User: Which surface of the target, a Streptomyces acyl carrier protein, does this antibody Fv cover?

Target: MFDEMRSQMSQTPGTENGADRIPELWAEVLGAGSDPNLGFLENGGDSFRALTLSTRIHEETGVEIDFLDILESENVHALRDLLRSAADSS

Starting Fv: VH: EVQLVQSGAEVKKPGSSVKVSCKASGGSFRKSVVSWVRQAPGQGLEWMGVILPLYGLTDYAQKFQGRVTITADESTSTAYMELSSLRSEDTAVYYCARSENPYEFLYILYWGQGTLVTVSS VL: NFMLTQPHSVSESPGKTVTISCTRSSGDIGSGSVQWYQQRPGSAPTTVIYRSTNRPSGVPDRFSGSIDSSSNSASLTISGLKTEDEADYYCQSFDPQNPQMVFGGGTKLTVL

This is the structural model for those sequences.
Amino acid sequence: MFDEMRSQMSQTPGTENGADRIPELWAEVLGAGSDPNLGFLENGGDSFRALTLSTRIHEETGVEIDFLDILESENVHALRDLLRSAADSS
Amino acid sequence: EVQLVQSGAEVKKPGSSVKVSCKASGGSFRKSVVSWVRQAPGQGLEWMGVILPLYGLTDYAQKFQGRVTITADESTSTAYMELSSLRSEDTAVYYCARSENPYEFLYILYWGQGTLVTVSS
Amino acid sequence: NFMLTQPHSVSESPGKTVTISCTRSSGDIGSGSVQWYQQRPGSAPTTVIYRSTNRPSGVPDRFSGSIDSSSNSASLTISGLKTEDEADYYCQSFDPQNPQMVFGGGTKLTVL
């Protein structure tokens, strides 16, 4: 049985605003060995790495995220939620 | 439109200090990113450091750590770069360079005209 | 740390197209944006490309930037060359692991 099918669900606008890129961008800045369940600072992040990540997010998505909020992110999922919230507010 | 006007050329002796100013007009100086980049005669571009006035945040290239100080005066929209313990190798044109927001940290949109600093006996 | 390597010089005739390469020595070229700066003799640099492909206001559309992941390089392409394009061109990227701007060594473009 292959019904496939199909979950050809139409994609919802706004859910593809770049949040799926966050784990990759996080690892670009913090390194491939970073733990997605630890906070940005706990992974060795600092102000300039957070600025870098803020800029990379803006380049990829057009969304402005304050680097101080990145510094305070408790894990990669919190940052994804922050991006979604910021995108909806713009 | 953003314009950056730097202080005039200077001639310095080894062991002294120089302070170059960069006055900005246009845009929001407080929210801008101001970098300093130098170019020795016949050479390429070399990043020295950056300031973000909104946060009072500075960083310096490791080569200049301990000799460079970058500051900003928001009331005059002016950034400063001071380089101490000058050597002949510090002879260069010094540029201030700017982008408009913290999320533009990785690149430069506007350049000052440059300030020649000559270090000679 | 990585280096950005550019050819020392390139030349081409007016009206033709030139491409200037910028090769990253380690790590992925695509892990950061690449900027291009033009410096005419005796003048300050000006930005002609930022975020790899974007032109600032006032930069002609005959200037374009691109990334090639297979060669780990960026390119600046200038079509319809004019004598006023004769300048030094610098690529620049950012090292997130040792936060700093990294410049290529520069390319002298001659328009013959």

Advisor: It covers a mostly helical face from target Ser47 to Glu59, flanked by Glu28 and Val29 and by the stretch from Glu64 to Leu68. CDR-H2 lies on the hydrophobic patch of target Phe48, Leu51 and Phe67, CDR-H3 crosses target Thr55, and the light chain reaches target Glu28, Arg49 and Glu59.

Numbering is sequential along each chain. All structures and binding effects here are computed, not measured. Each trial is compared with the parent, the best design so far.

User: What does heavy-chain Tyr55→Val/Leu57→Ile do?

Advisor: The variant is predicted to bind more weakly. In CDR-H2, Tyr55 hydrogen-bonds to target Asp66 and rests against Phe67 and Leu68, whereas valine makes no lasting contact. Ile57 keeps target Ser47 and Phe48 but loses Phe67. Uncovering that hydrophobic edge probably explains the loss.

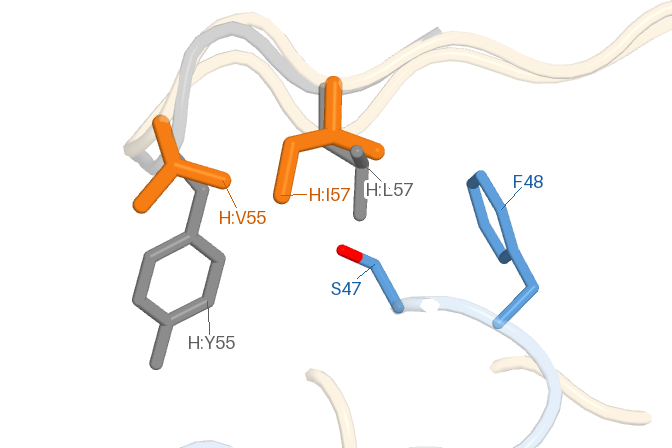
Heavy-chain Tyr55→Val/Leu57→Ile near target Ser47 and Phe48, with the old binder overlaid on the new pose, old side chains gray, new ones orange and target residues blue. Only one of the repeated predictions is pictured each time, with dashes for its possible hydrogen bonds; the text follows the consensus of the predictions, so the two can differ.

User: And light-chain Ser31→Thr?

Advisor: This swap is predicted to be tolerated, without gain, so the parent stays. Either CDR-L1 residue touches target Glu28 and makes a backbone hydrogen bond with target Arg56, so the extra methyl seems to add little.

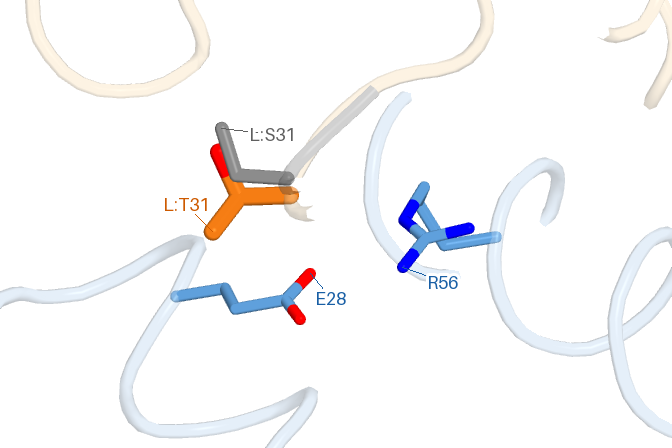
Light-chain Ser31→Thr beside target Glu28 and Arg56.

User: What about heavy-chain Asp59→Gln/light-chain Ser31→Asn?

Advisor: Predicted binding is about the same, and neither swap is kept. Gln59 in CDR-H2 meets target Phe48 as aspartate does. Asn31 retains target Glu28 but drops the bond to Arg56, while CDR-H3 loses a bond to target Thr55 and contact with Thr52, apparently at little cost.

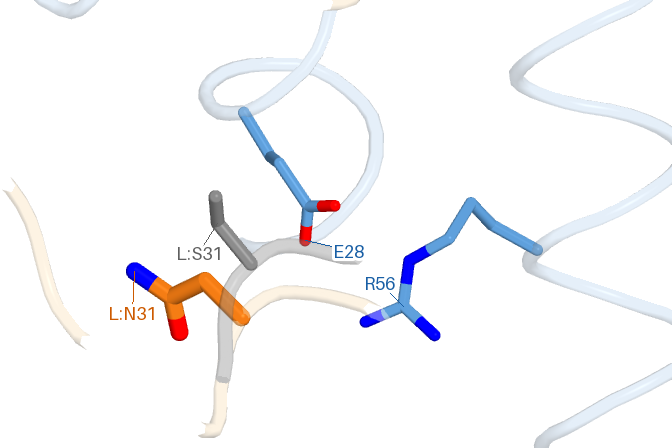
Light-chain Ser31→Asn beside target Glu28 and Arg56.

User: How does heavy-chain Tyr107→His fare?

Advisor: The modelled interface improves, making this the parent. Tyr107 in CDR-H3 only grazes target Glu59, and histidine has no stable contact. However, light-chain Arg51 gains a salt bridge to target Glu59 and a hydrogen bond to His58. The smaller ring may help indirectly, by giving its neighbours room.

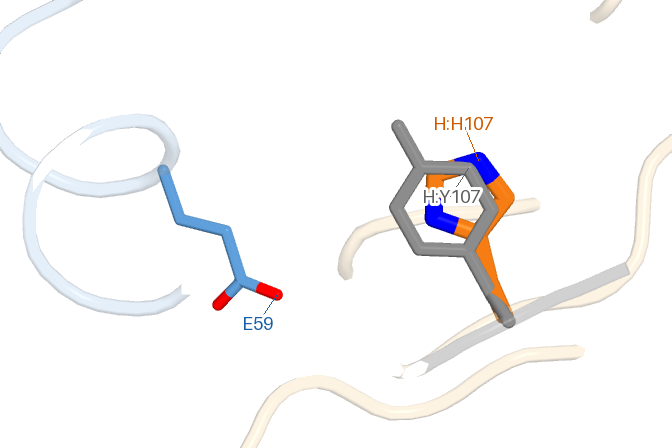
Heavy-chain Tyr107→His near target Glu59.

User: What happens with heavy-chain Tyr103→Asn/Leu106→Arg?

Advisor: This CDR-H3 pair is predicted to bind worse. Tyr103 lies against target His58 and Glu64, hydrogen-bonding to the latter, while asparagine merely brushes Thr55. Arg106 trades leucine's packing against target Thr55 and Arg56 for a salt bridge to Glu59, but brings positive charge near Arg56. Lost packing and repulsion could both contribute.

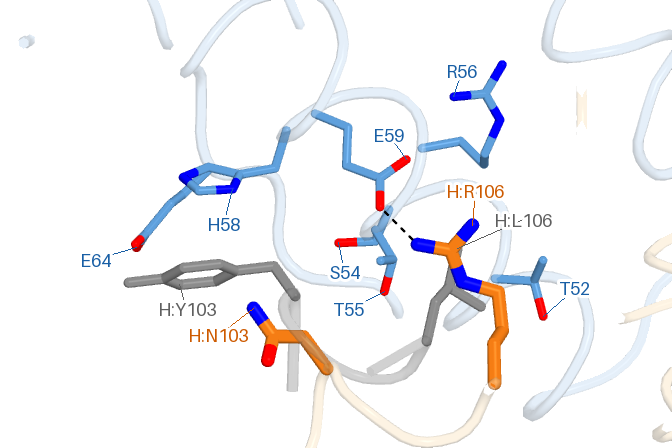
Heavy-chain Tyr103→Asn/Leu106→Arg among target Thr55, Arg56, His58, Glu59 and Glu64.

User: And heavy-chain Thr58→Ala/Pro102→Ile?

Advisor: It is predicted to bind more tightly and becomes the parent. Direct contacts don't explain why: position 58 in CDR-H2 still skims target Phe48, and position 102 in CDR-H3 keeps its backbone bond to target Thr55.

Elsewhere, heavy-chain Val50 gains target Phe48, and light-chain Pro96 and Pro99 gain target Glu28 and Arg49 respectively. A contact with target Leu68 and a bond to Glu64 disappear. The loops may settle differently, through either swap or both.

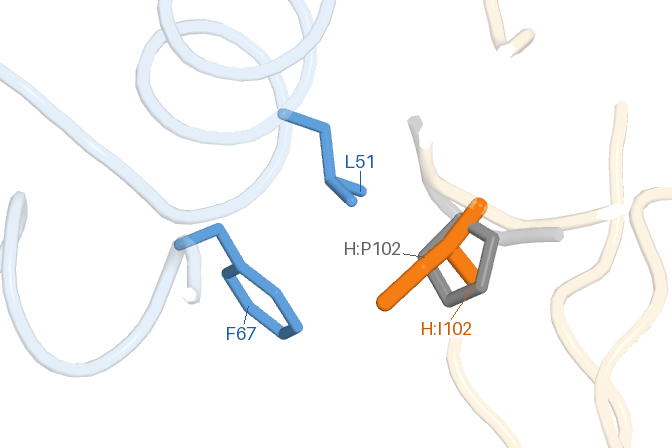
Heavy-chain Pro102→Ile with target Leu51 and Phe67.

User: What comes of heavy-chain Phe105→Leu/light-chain Pro96→Leu?

Advisor: The pair is predicted to be advantageous and is carried forward. Leu105 in CDR-H3 gives up target Phe48, keeps Leu51 and the backbone bond to Thr55, and adds packing against Thr52 and Thr55. Leu96 in CDR-L3 keeps target Glu28 and exchanges Val29 for Thr52 and Arg56.

Heavy-chain Leu52 now meets target Phe48, and heavy-chain Tyr103 gains a backbone bond to target Thr55, though a few other contacts lapse. Together, the new leucines seem to fit the helix more closely.

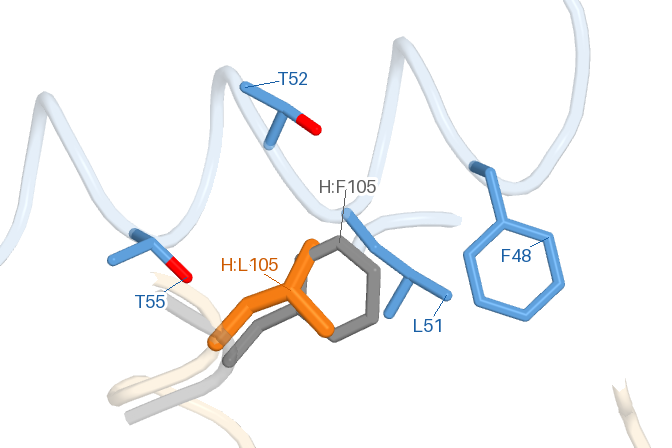
Heavy-chain Phe105→Leu with target Phe48, Leu51, Thr52 and Thr55.

User: How about heavy-chain Leu106→Asn/light-chain Gly30→Tyr?

Advisor: The modelled interface holds level, leaving the parent in place. Asn106 stays against target Thr55 and loses Arg56, perhaps compensating with a hydrogen bond to Glu59. Position 30 in CDR-L1 has no persistent target contact either way.

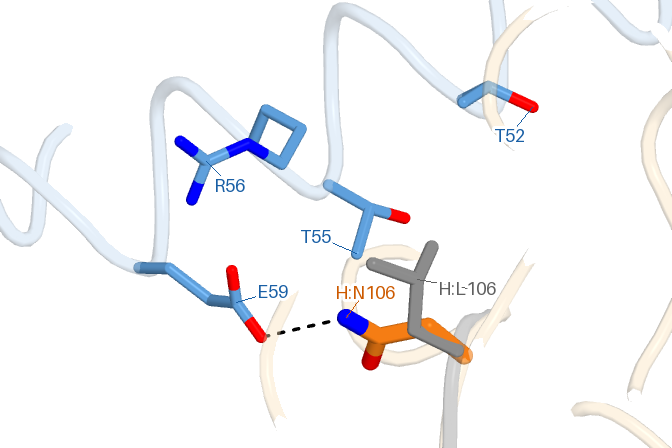
Heavy-chain Leu106→Asn with target Thr52, Thr55, Arg56 and Glu59.

User: And heavy-chain Glu104→Ser/light-chain Ser31→Thr?

Advisor: These swaps are predicted to be tolerated but bring no benefit, and are not kept. Both positions touch the target only lightly, before and after, which may explain the indifference. Heavy-chain Tyr103 loses its backbone bond to target Thr55 without evident penalty.

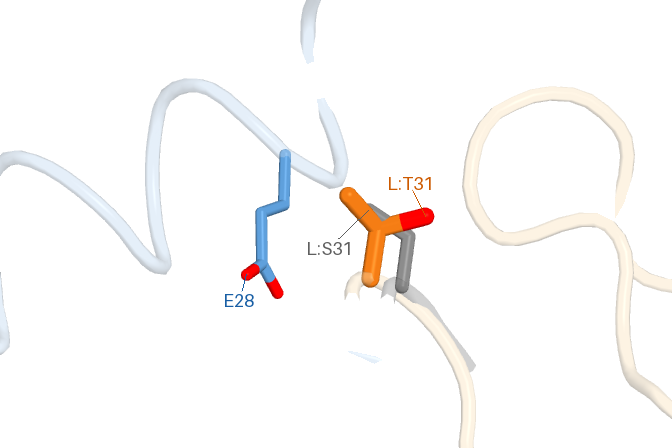
Light-chain Ser31→Thr near target Glu28.

User: What does heavy-chain Leu106→Phe/light-chain Asn98→Leu give?

Advisor: The modelled interface deteriorates. Phe106 loses leucine's hold on target Thr55 and Arg56 and only grazes Thr52, while position 98 in CDR-L3 still skims target Arg49. Heavy-chain Tyr103 and Leu105 also lose contacts with target Thr55, despite gains elsewhere. The ring may be too bulky here, although the trial doesn't isolate it.

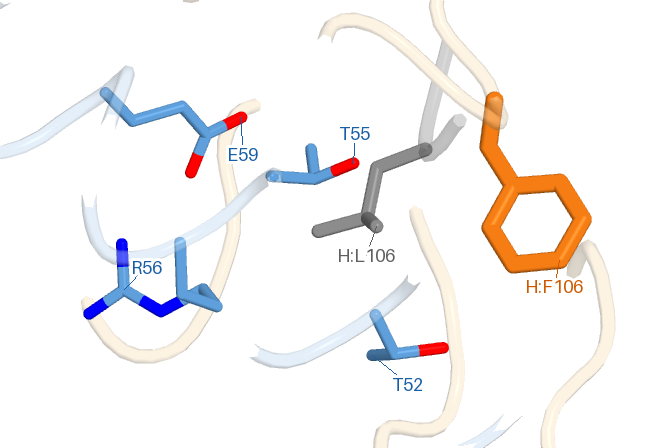
Heavy-chain Leu106→Phe with target Thr52, Thr55, Arg56 and Glu59.

User: What about heavy-chain Tyr103→Arg/light-chain Pro99→Asp?

Advisor: This variant is predicted to bind far worse. No reliable pose emerges, so its contacts are unknown. In the parent, Tyr103 covers target His58 and Glu64, and Pro99 in CDR-L3 sits against target Phe48 and Arg49. Replacing these rings with charged groups plausibly disrupts packing.

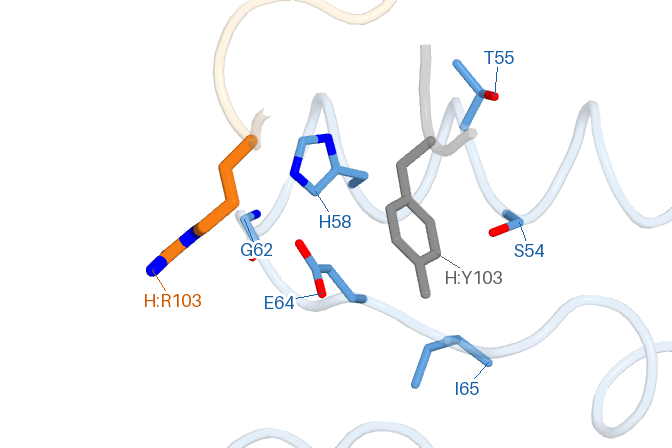
Heavy-chain Tyr103→Arg overlaid on the parent's pose, near target Thr55, His58 and Glu64.

User: And heavy-chain Glu104→Arg/light-chain Gly30→Ile?

Advisor: The combination is predicted to be severely damaging. Direct contacts reveal little: Arg104 brushes target Thr55 and His58 as glutamate does, and Ile30 makes no steady contact. Heavy-chain Tyr103 and Leu105 both lose backbone bonds to target Thr55. Since Ser104 and Tyr30 are tolerated in the binder, the charge reversal or a β-branched residue replacing glycine may distort the loops.

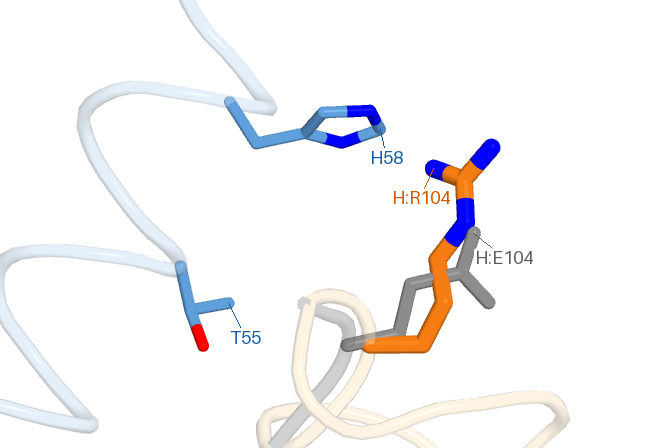
Heavy-chain Glu104→Arg near target Thr55 and His58.

User: How does light-chain Arg51→Val/Ser52→Lys turn out?

Advisor: It is predicted to bind about as well as the parent, which stays. In CDR-L2, Val51 still touches target Glu59 but lacks arginine's hydrogen bond to its backbone. Position 52 engages nothing consistently either way. Arginine thus seems dispensable in this parent.

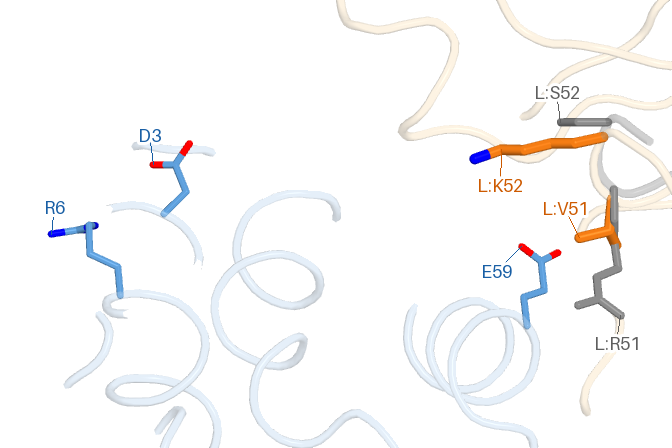
Light-chain Arg51→Val/Ser52→Lys with target Asp3, Arg6 and Glu59.

User: What happens with heavy-chain Tyr55→Leu/light-chain Phe94→Ile?

Advisor: The Fv is predicted to bind much more weakly, and cannot be placed with confidence. The parent's Tyr55 meets target Phe67, and its Phe94 in CDR-L3 meets target Thr52. Smaller aliphatic side chains may fail to fill those spaces.

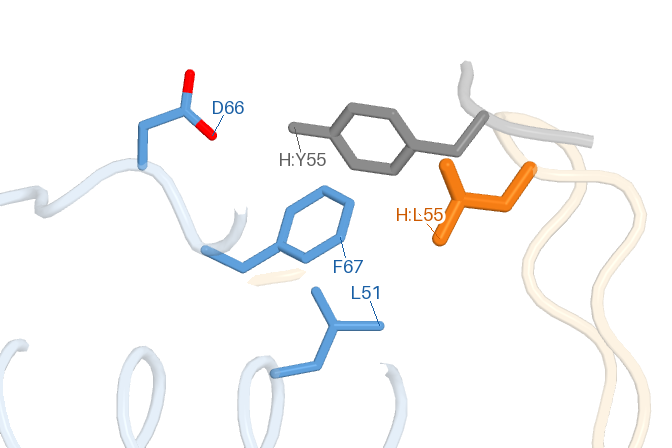
Heavy-chain Tyr55→Leu with target Leu51, Asp66 and Phe67.

User: And heavy-chain Tyr103→Lys/light-chain Gly30→Val?

Advisor: The modelled interface deteriorates sharply, leaving the pose uncertain. Lysine removes the ring that lies against target His58 and Glu64, a likely cost. Yet valine again puts a β-branched residue at light-chain position 30, so either swap could be responsible.

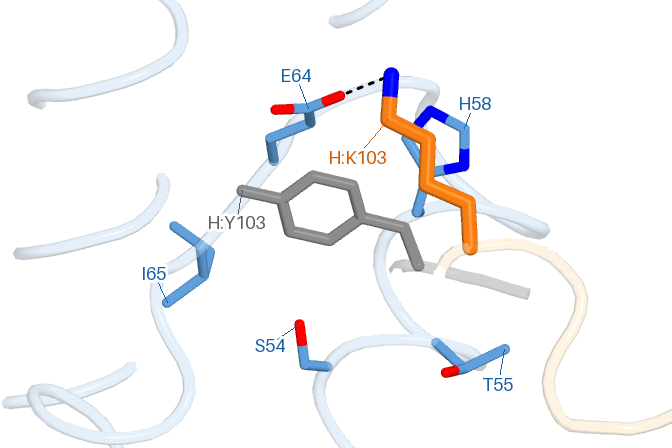
Heavy-chain Tyr103→Lys with target Thr55, His58 and Glu64.

User: Which design is best overall, and what does this target want?

Advisor: The best carries heavy-chain Thr58→Ala/Pro102→Ile/Phe105→Leu/Tyr107→His and light-chain Pro96→Leu. It is predicted to bind far better than the start, with a confidently modelled interface.

Final Fv: VH: EVQLVQSGAEVKKPGSSVKVSCKASGGSFRKSVVSWVRQAPGQGLEWMGVILPLYGLADYAQKFQGRVTITADESTSTAYMELSSLRSEDTAVYYCARSENIYELLHILYWGQGTLVTVSS VL: NFMLTQPHSVSESPGKTVTISCTRSSGDIGSGSVQWYQQRPGSAPTTVIYRSTNRPSGVPDRFSGSIDSSSNSASLTISGLKTEDEADYYCQSFDLQNPQMVFGGGTKLTVL

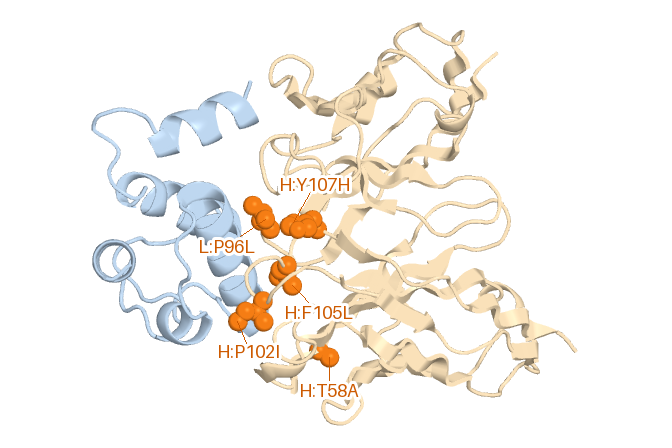
The final complex, with the target pale blue, the binder pale orange and side chains that differ from the start as orange spheres.

The predictions favor hydrophobic cover over target Phe48, Leu51 and Phe67, supplied by heavy-chain Val50, Leu52, Tyr55 and Leu57 and light-chain Pro99. Around target Thr52, they favor leucines at heavy-chain 105 and light-chain 96, alongside light-chain Phe94. CDR-H3 holds target Thr55 through backbone hydrogen bonds and lays Tyr103 against target His58 and Glu64, while light-chain Gln97 bonds to target Glu28 and Arg49. Histidine is preferred to tyrosine at heavy-chain 107, and medium-sized leucine or asparagine suits heavy-chain 106.

The predictions disfavor losing the rings at heavy-chain 55 and 103 or light-chain 94 and 99. They also argue against arginine or phenylalanine at heavy-chain 106, arginine at heavy-chain 104, and β-branched residues at light-chain 30. Each of these cautions comes from paired swaps, so individual blame remains uncertain.